Scientist: A phenylalanine sits in a loop at this site, with a proline and several charged residues around it. The target is an ASCH domain-containing protein from Bacillota, and the binder is a 74-residue minibinder.

The target sequence: MEHFMRLFEEPFELIRSKKKIIEIRLNDEKRQKVKIGDTIIFSKLPDCEERLKVKVLGLLQYYTFEQLYEDIPFSHFGCEGKSMEWMLEKTYEIYTKKQEEKYGALGIRIEVID

The starting binder: SVLEEANKMSDKEIKKDVKKLLENGQNILDSDDLGEERKAILKKLMKKLKKESSIKEKRIVSAKIIEFIRKDAQ

A model of the two together, with the target as the first chain:
Amino acid sequence: MEHFMRLFEEPFELIRSKKKIIEIRLNDEKRQKVKIGDTIIFSKLPDCEERLKVKVLGLLQYYTFEQLYEDIPFSHFGCEGKSMEWMLEKTYEIYTKKQEEKYGALGIRIEVID
Amino acid sequence: SVLEEANKMSDKEIKKDVKKLLENGQNILDSDDLGEERKAILKKLMKKLKKESSIKEKRIVSAKIIEFIRKDAQ
């Protein structure tokens, strides 16, 4: 099954260059439909003119983003050298604590398909 | 600066850039990668840009939206 998502330029390019192999999302209803073996097509924000296709290799489910960041090396997210504080600050710019409590966090292990 | 770049453009160039900027802003609003608080800020700026008839004010608001987008691209 194919899923469509958007990424800002930096994470998009990190996935394209294989420096980022795990995408981080809220495990909301849309993400709960993603299964191992599925395809994700990422469009590059803001113009959505470039696309990148990946295969889902794994799904790593956690109650909180902090637990995810404690368990997985930051290099896998393309965030080598970042602090836990930086990671959480950026995360909560997108998601609320209430959303995290309701849905939990998801790591999506991916492999680029050209 | 972004505002200085906008001030060098002709009125016709500004109108074309406004259309593209609004399209790009809408792509961001339709994404799951921006929190609702940040989306509300972008929506307000885009609404102001659509409503503004003055080229001078279009340049100012466009620069604010471009800077908003550049900040989130990092």

How do they meet?

Colleague: All the structures and binding effects here come from computation rather than measurement. The binder's second helix lies along target Arg6, Phe8 and the loop from Pro46 to Glu49. The binder loop after that helix reaches target Arg25, Lys30 and Arg31. Each round is compared with the baseline, the best design so far, and a swap carries forward only if it improves on it.

Scientist: What does G35S do?

Colleague: It is predicted to bind worse. Binder Gly35, in a loop, only grazes target Glu93 and Ile94, and the serine variant cannot be placed reliably. The loop may need glycine's backbone freedom, though such faint contacts don't settle it.

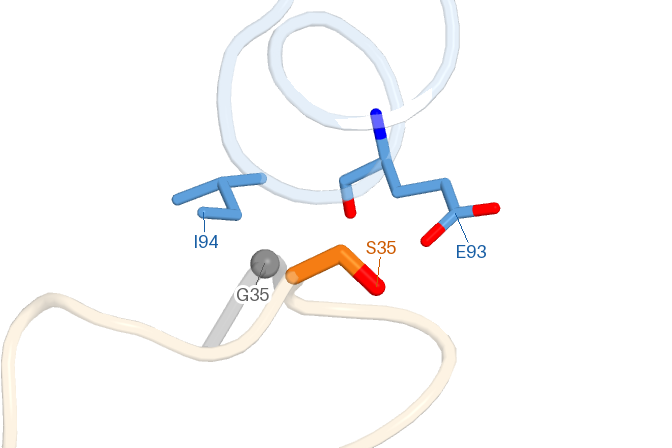
G35S near target Glu93 and Ile94, with the old side chain in gray, the new one in orange and target residues in blue. Throughout, dashed lines are the polar contacts of just the one model drawn; the text counts only contacts that most of the models share.

Scientist: And A73K, in the fourth helix?

Colleague: That swap is predicted to be neutral. Alanine brushes target Phe8 and Glu10, while lysine forms a salt bridge with Glu9 and a backbone-to-backbone hydrogen bond with Glu10. Near the chain's end, those gains may be offset by lost flexibility.

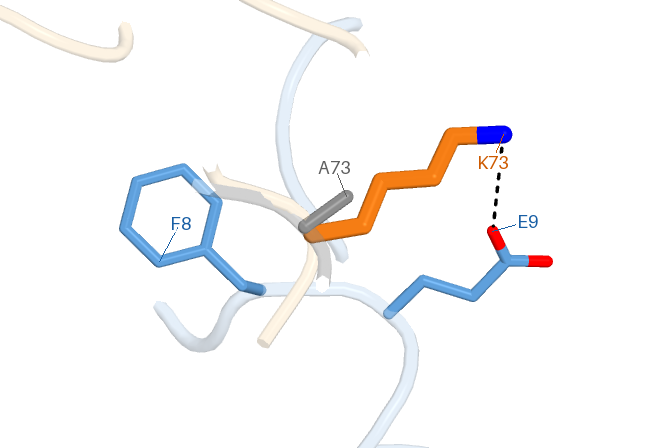
A73K beside target Phe8 and Glu9.

Scientist: How about S31D, in the second helix?

Colleague: It is predicted to be deleterious. Serine rests against target Arg6, but with aspartate the binding arrangement becomes uncertain. An acid beside arginine sounds attractive, yet this spot may have little room for a larger, charged group.

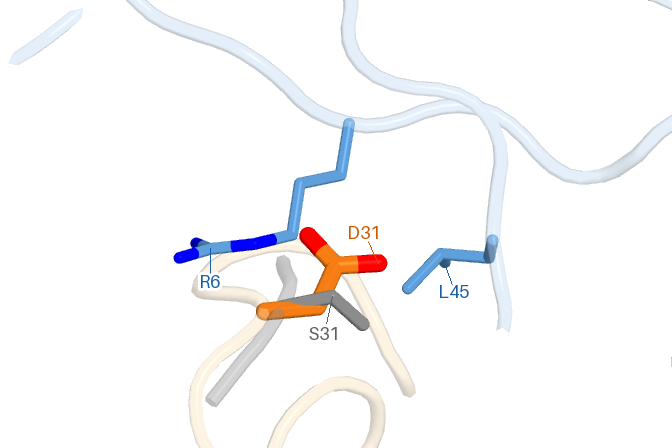
S31D with target Arg6 and Leu45.

Scientist: What happens with N27K, a turn earlier?

Colleague: Predicted binding is far worse. Binder Asn27 hydrogen-bonds to the backbone of target Pro46 and lies against Cys48. The lysine variant has no dependable placement, perhaps because a long, charged chain cannot reproduce the short amide's bond.

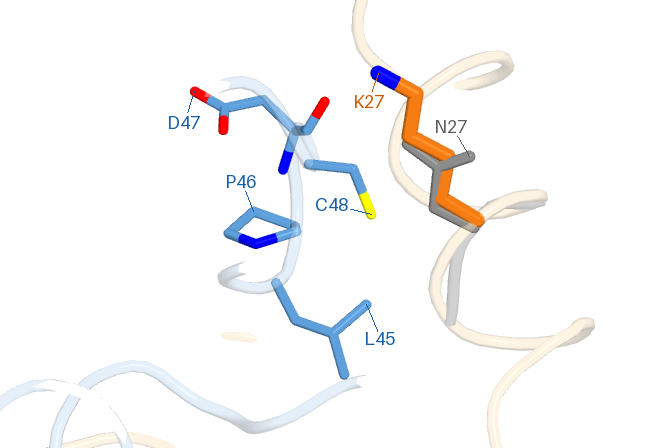
N27K overlaid on the baseline's pose, beside target Leu45 through Cys48.

Scientist: And N27W?

Colleague: This variant is predicted to bind much worse, and how it would sit is unclear. Tryptophan offers more surface than asparagine, but probably cannot fit against target Cys48 while keeping the bond to Pro46.

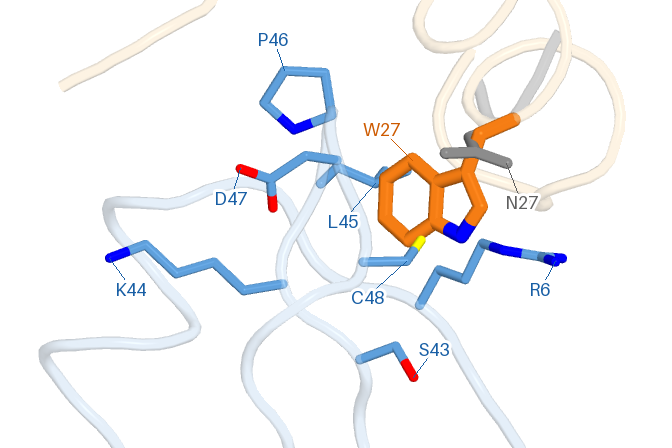
N27W superimposed on the baseline's pose, with target Arg6 and Ser43 through Cys48.

Scientist: What about D32N, in the binder's loop?

Colleague: It is predicted to be strongly deleterious. Binder Asp32 forms salt bridges with Lys30 and Arg31 on a target helix, and also leans on Arg31. Asparagine yields no trustworthy complex. Since it keeps nearly the same shape, the missing charge is the likely cause.

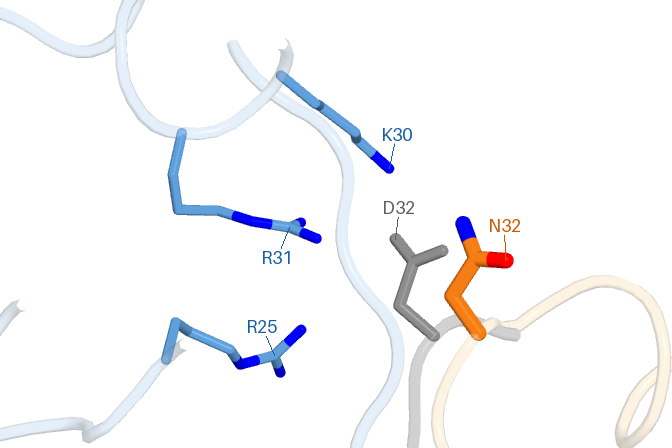
D32N laid over the baseline's pose, near target Arg25, Lys30 and Arg31.

Scientist: How does N27V fare?

Colleague: It is predicted to bind far worse, with no settled position on the target. Valine is compact, but its side chain cannot hydrogen-bond to target Pro46. With three very different replacements failing, asparagine's particular polar geometry seems to matter more than size alone.

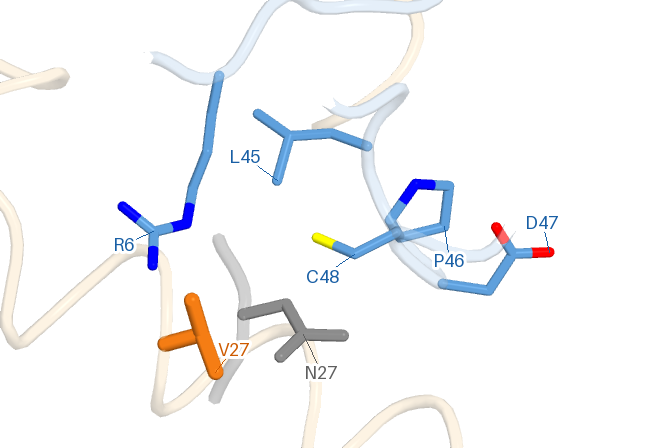
N27V with target Arg6 and Leu45 through Cys48.

Scientist: What about D33L, in the binder's loop?

Colleague: It is predicted to bind far better, and becomes the baseline. Aspartate touches target Phe8 and forms a salt bridge with Arg25. Leucine gives up that bridge and nestles against Leu7 and Phe8. Stripping water from a carboxylate beside this nonpolar patch may cost more than the bridge repays.

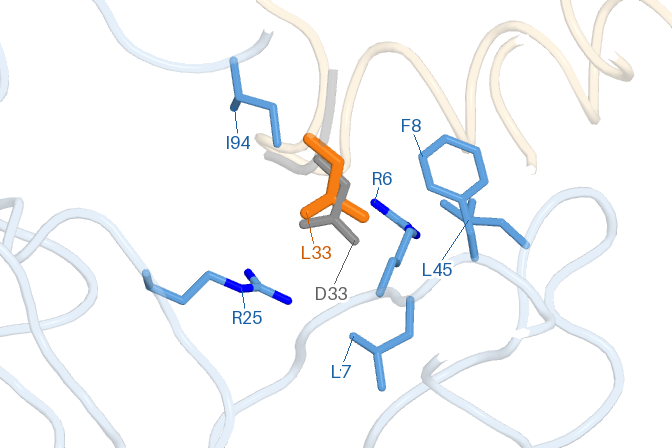
D33L among target Arg6, Leu7, Phe8, Arg25, Leu45 and Ile94.

Scientist: And D17L, in the second helix?

Colleague: This swap is predicted to be beneficial, so it joins D33L in the baseline. Neither residue keeps a lasting contact with the target, so the contacts don't explain it. Leucine favors helices more than aspartate does, and might steady the binder's own fold.

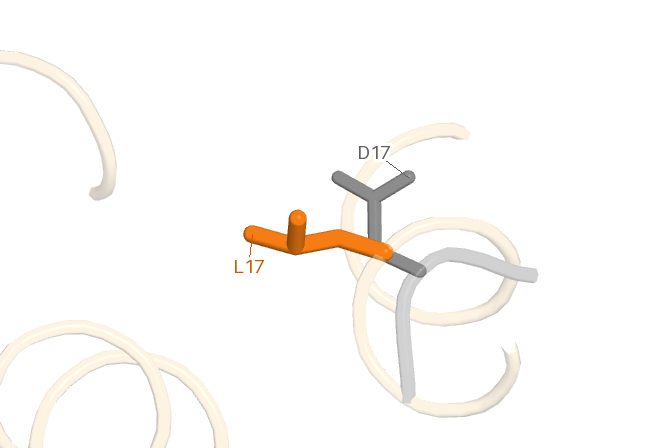
D17L, with no target residue near enough to be drawn.

Scientist: What does L33R do?

Colleague: It is predicted to bind about as well, so leucine stays. In place of leucine's packing on target Leu7 and Phe8, arginine lies against Arg6, Phe8, Arg25 and Leu45 and hydrogen-bonds to Tyr95, but brings its positive charge close to Arg25. Binder Ser31 gains contact with target Leu45. Binder Asp32 trades its bridge to target Lys30 for one to Arg25, and nears the like-charged Asp28. These gains and costs may cancel.

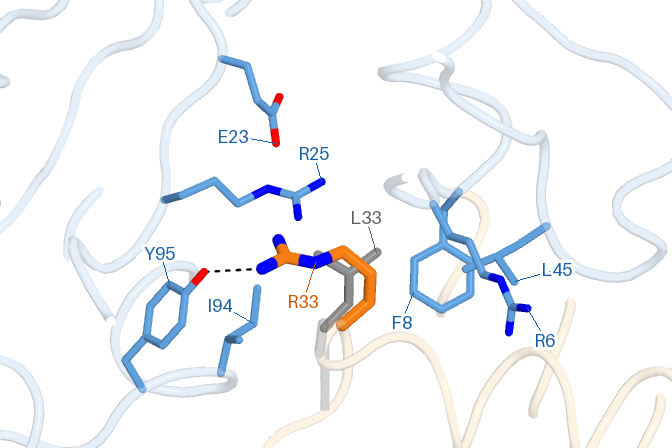
L33R among target Arg6, Phe8, Glu23, Arg25, Leu45, Ile94 and Tyr95.

Scientist: How does the round with D72I go?

Colleague: The variant is predicted to bind better, and the swap is kept. Both residues touch target Phe8 from the fourth helix, but isoleucine's hydrocarbon is plausibly the better partner for an aromatic ring. Elsewhere, binder Ala73 settles against Phe8 and binder Arg38 gains a salt bridge with target Glu93, while binder Ile69 leaves target Pro46. These shifts may contribute too.

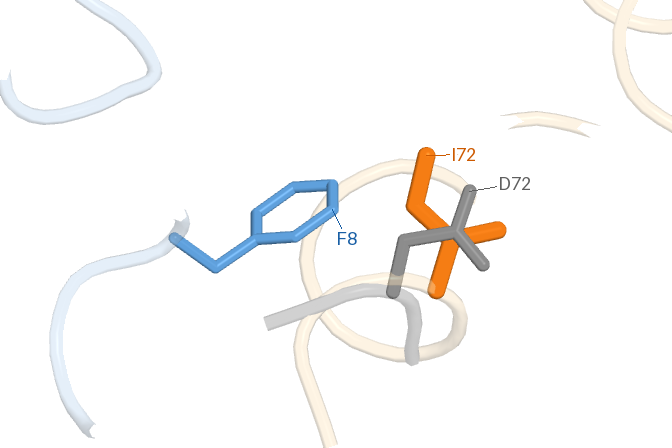
D72I beside target Phe8.

Scientist: What about D32L?

Colleague: Predicted binding is much worse. Leucine cannot replace aspartate's salt bridges to target Lys30 and Arg31, and no reliable arrangement emerges. The substitution that helps at binder position 33 apparently removes a needed charge at position 32.

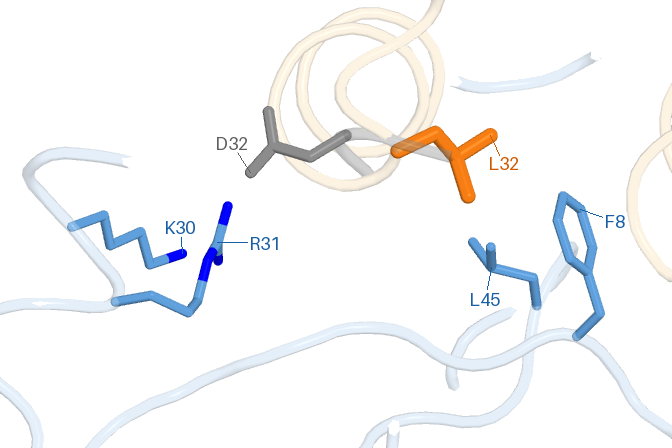
D32L with target Phe8, Lys30, Arg31 and Leu45.

Scientist: And D32Y?

Colleague: It is predicted to be strongly deleterious. Tyrosine does lie against target Lys30 and Arg31, but the salt bridges are gone. Touching the same residues seems a poor substitute for pairing with their charges.

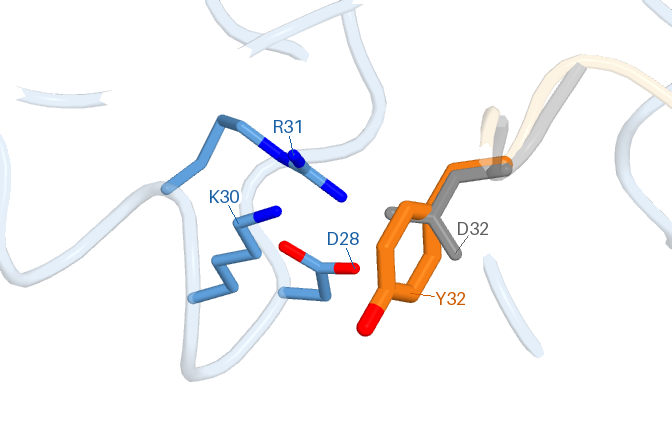
D32Y near target Asp28, Lys30 and Arg31.

Scientist: What does D30E change, in the second helix?

Colleague: Predicted binding stays about the same. Aspartate's link to target Arg6 is a hydrogen bond involving the backbone, whereas the longer glutamate forms a salt bridge with it. Meanwhile binder Lys20 loses its bridge to target Glu49. The baseline keeps Asp30.

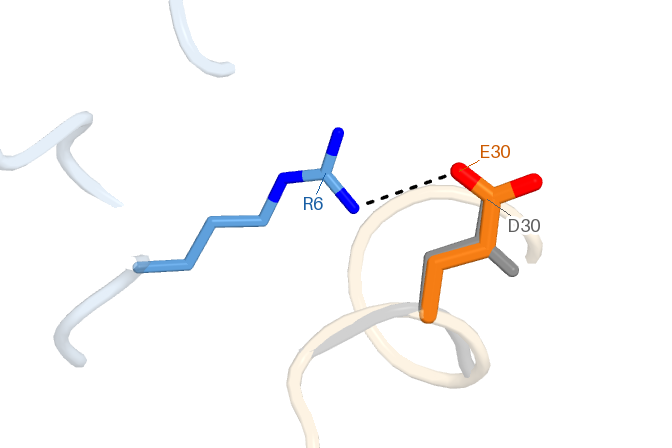
D30E beside target Arg6.

Scientist: How about L33F?

Colleague: It is predicted to bind far worse. Phenylalanine keeps leucine's contacts with target Leu7 and Phe8 and adds Arg6 and Leu45, while binder Asp32 gains a bridge to target Arg25. The contacts alone don't explain the loss. Since the long, flexible arginine is tolerated here, the trouble may be the broad, rigid ring.

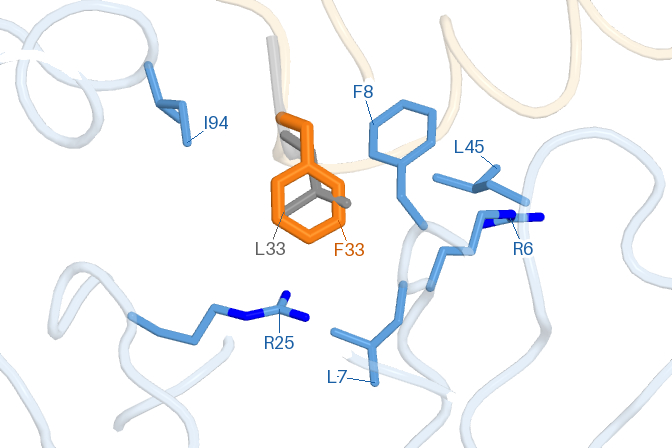
L33F among target Arg6, Leu7, Phe8, Arg25, Leu45 and Ile94.

Scientist: And D32I?

Colleague: This one is predicted to bind much worse, and its placement is uncertain. Like the other replacements for binder Asp32, isoleucine has no negative charge to offer target Lys30 and Arg31, which probably accounts for the result.

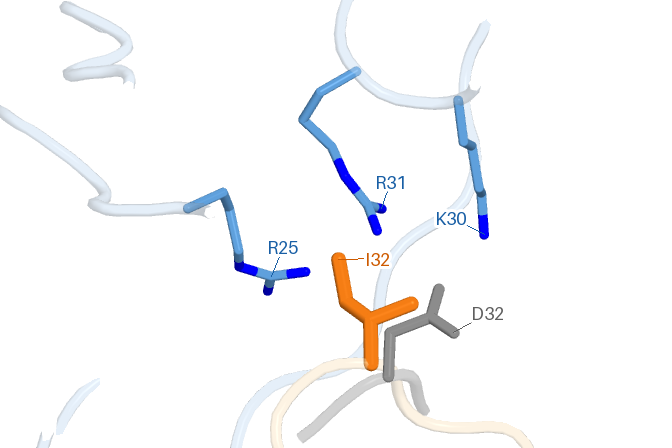
D32I overlaid on the baseline's pose, near target Arg25, Lys30 and Arg31.

Scientist: What happens with I28T, in the second helix?

Colleague: The swap is predicted to be neutral, so isoleucine stays. It touches target Phe8 and Pro46, while the smaller threonine keeps only Phe8. New contacts elsewhere may compensate: binder Ser31 meets target Leu45, binder Arg38 rests on target Glu93, and binder Gln74 makes a backbone hydrogen bond with target Lys90.

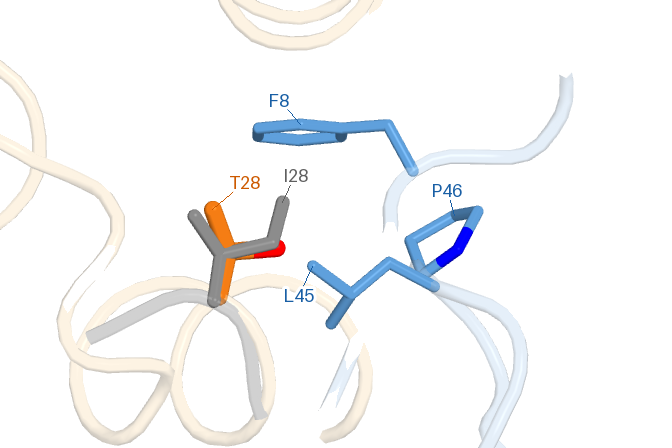
I28T with target Phe8, Leu45 and Pro46.

Scientist: And K20A, on the same helix?

Colleague: It is predicted to bind about as well as the baseline. Lysine's salt bridge to target Glu49 disappears, and alanine makes no persistent contact. That suggests the bridge contributes little, as is common for charge pairs exposed to water.

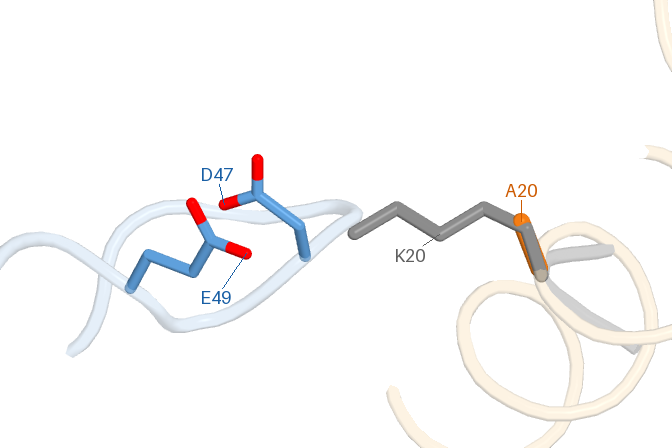
K20A near target Asp47 and Glu49.

Scientist: What about K20R?

Colleague: It too is predicted to be neutral, and lysine stays. Arginine keeps the positive charge but holds no stable contact with target Glu49 or its neighbors, again suggesting that the bridge is dispensable.

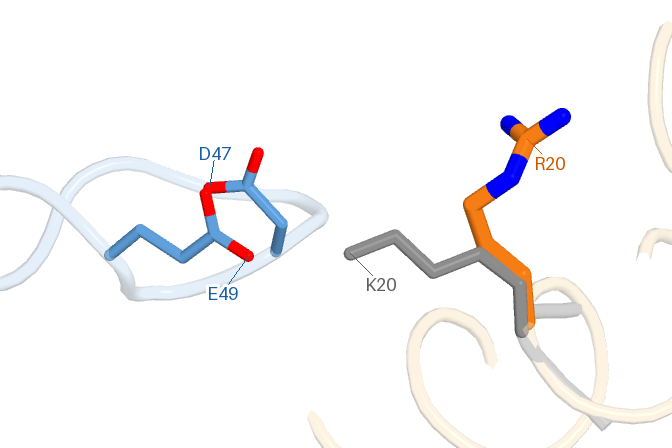
K20R near target Asp47 and Glu49.

Scientist: Which design ranks highest overall?

Colleague: The one carrying D17L/D33L/D72I. It is predicted to bind far better than the start, and its interface is modelled with confidence.

Its sequence: SVLEEANKMSDKEIKKLVKKLLENGQNILDSDLLGEERKAILKKLMKKLKKESSIKEKRIVSAKIIEFIRKIAQ

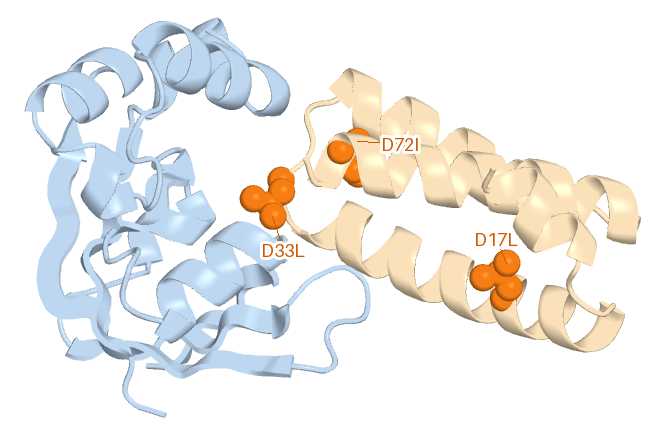
The whole final complex, with the target in pale blue, the binder in pale orange and the side chains of D17L/D33L/D72I as orange spheres.

Scientist: So what does this target want from a binder?

Colleague: The predictions favor two polar anchors with nonpolar packing around target Phe8. One anchor is binder Asn27, whose short amide meets the backbone of target Pro46. The other is binder Asp32, whose negative charge pairs with target Lys30 and Arg31. Around Phe8, they favor leucine at binder position 33 and isoleucine at 72 over aspartate, although arginine serves about as well at 33. They also favor keeping the binder's small Ser31 and Gly35, and placing leucine at 17, away from the contacts.

The predictions argue against losing the amide at binder position 27 or the charge at 32, against aspartate at 31 or 33, and against phenylalanine at 33. Binder positions 20, 28, 30 and 73 tolerate the swaps tried, and new salt bridges from 30 or 73 bring no predicted gain. Here, a side chain's fit to its neighbors appears to matter more than how many it touches.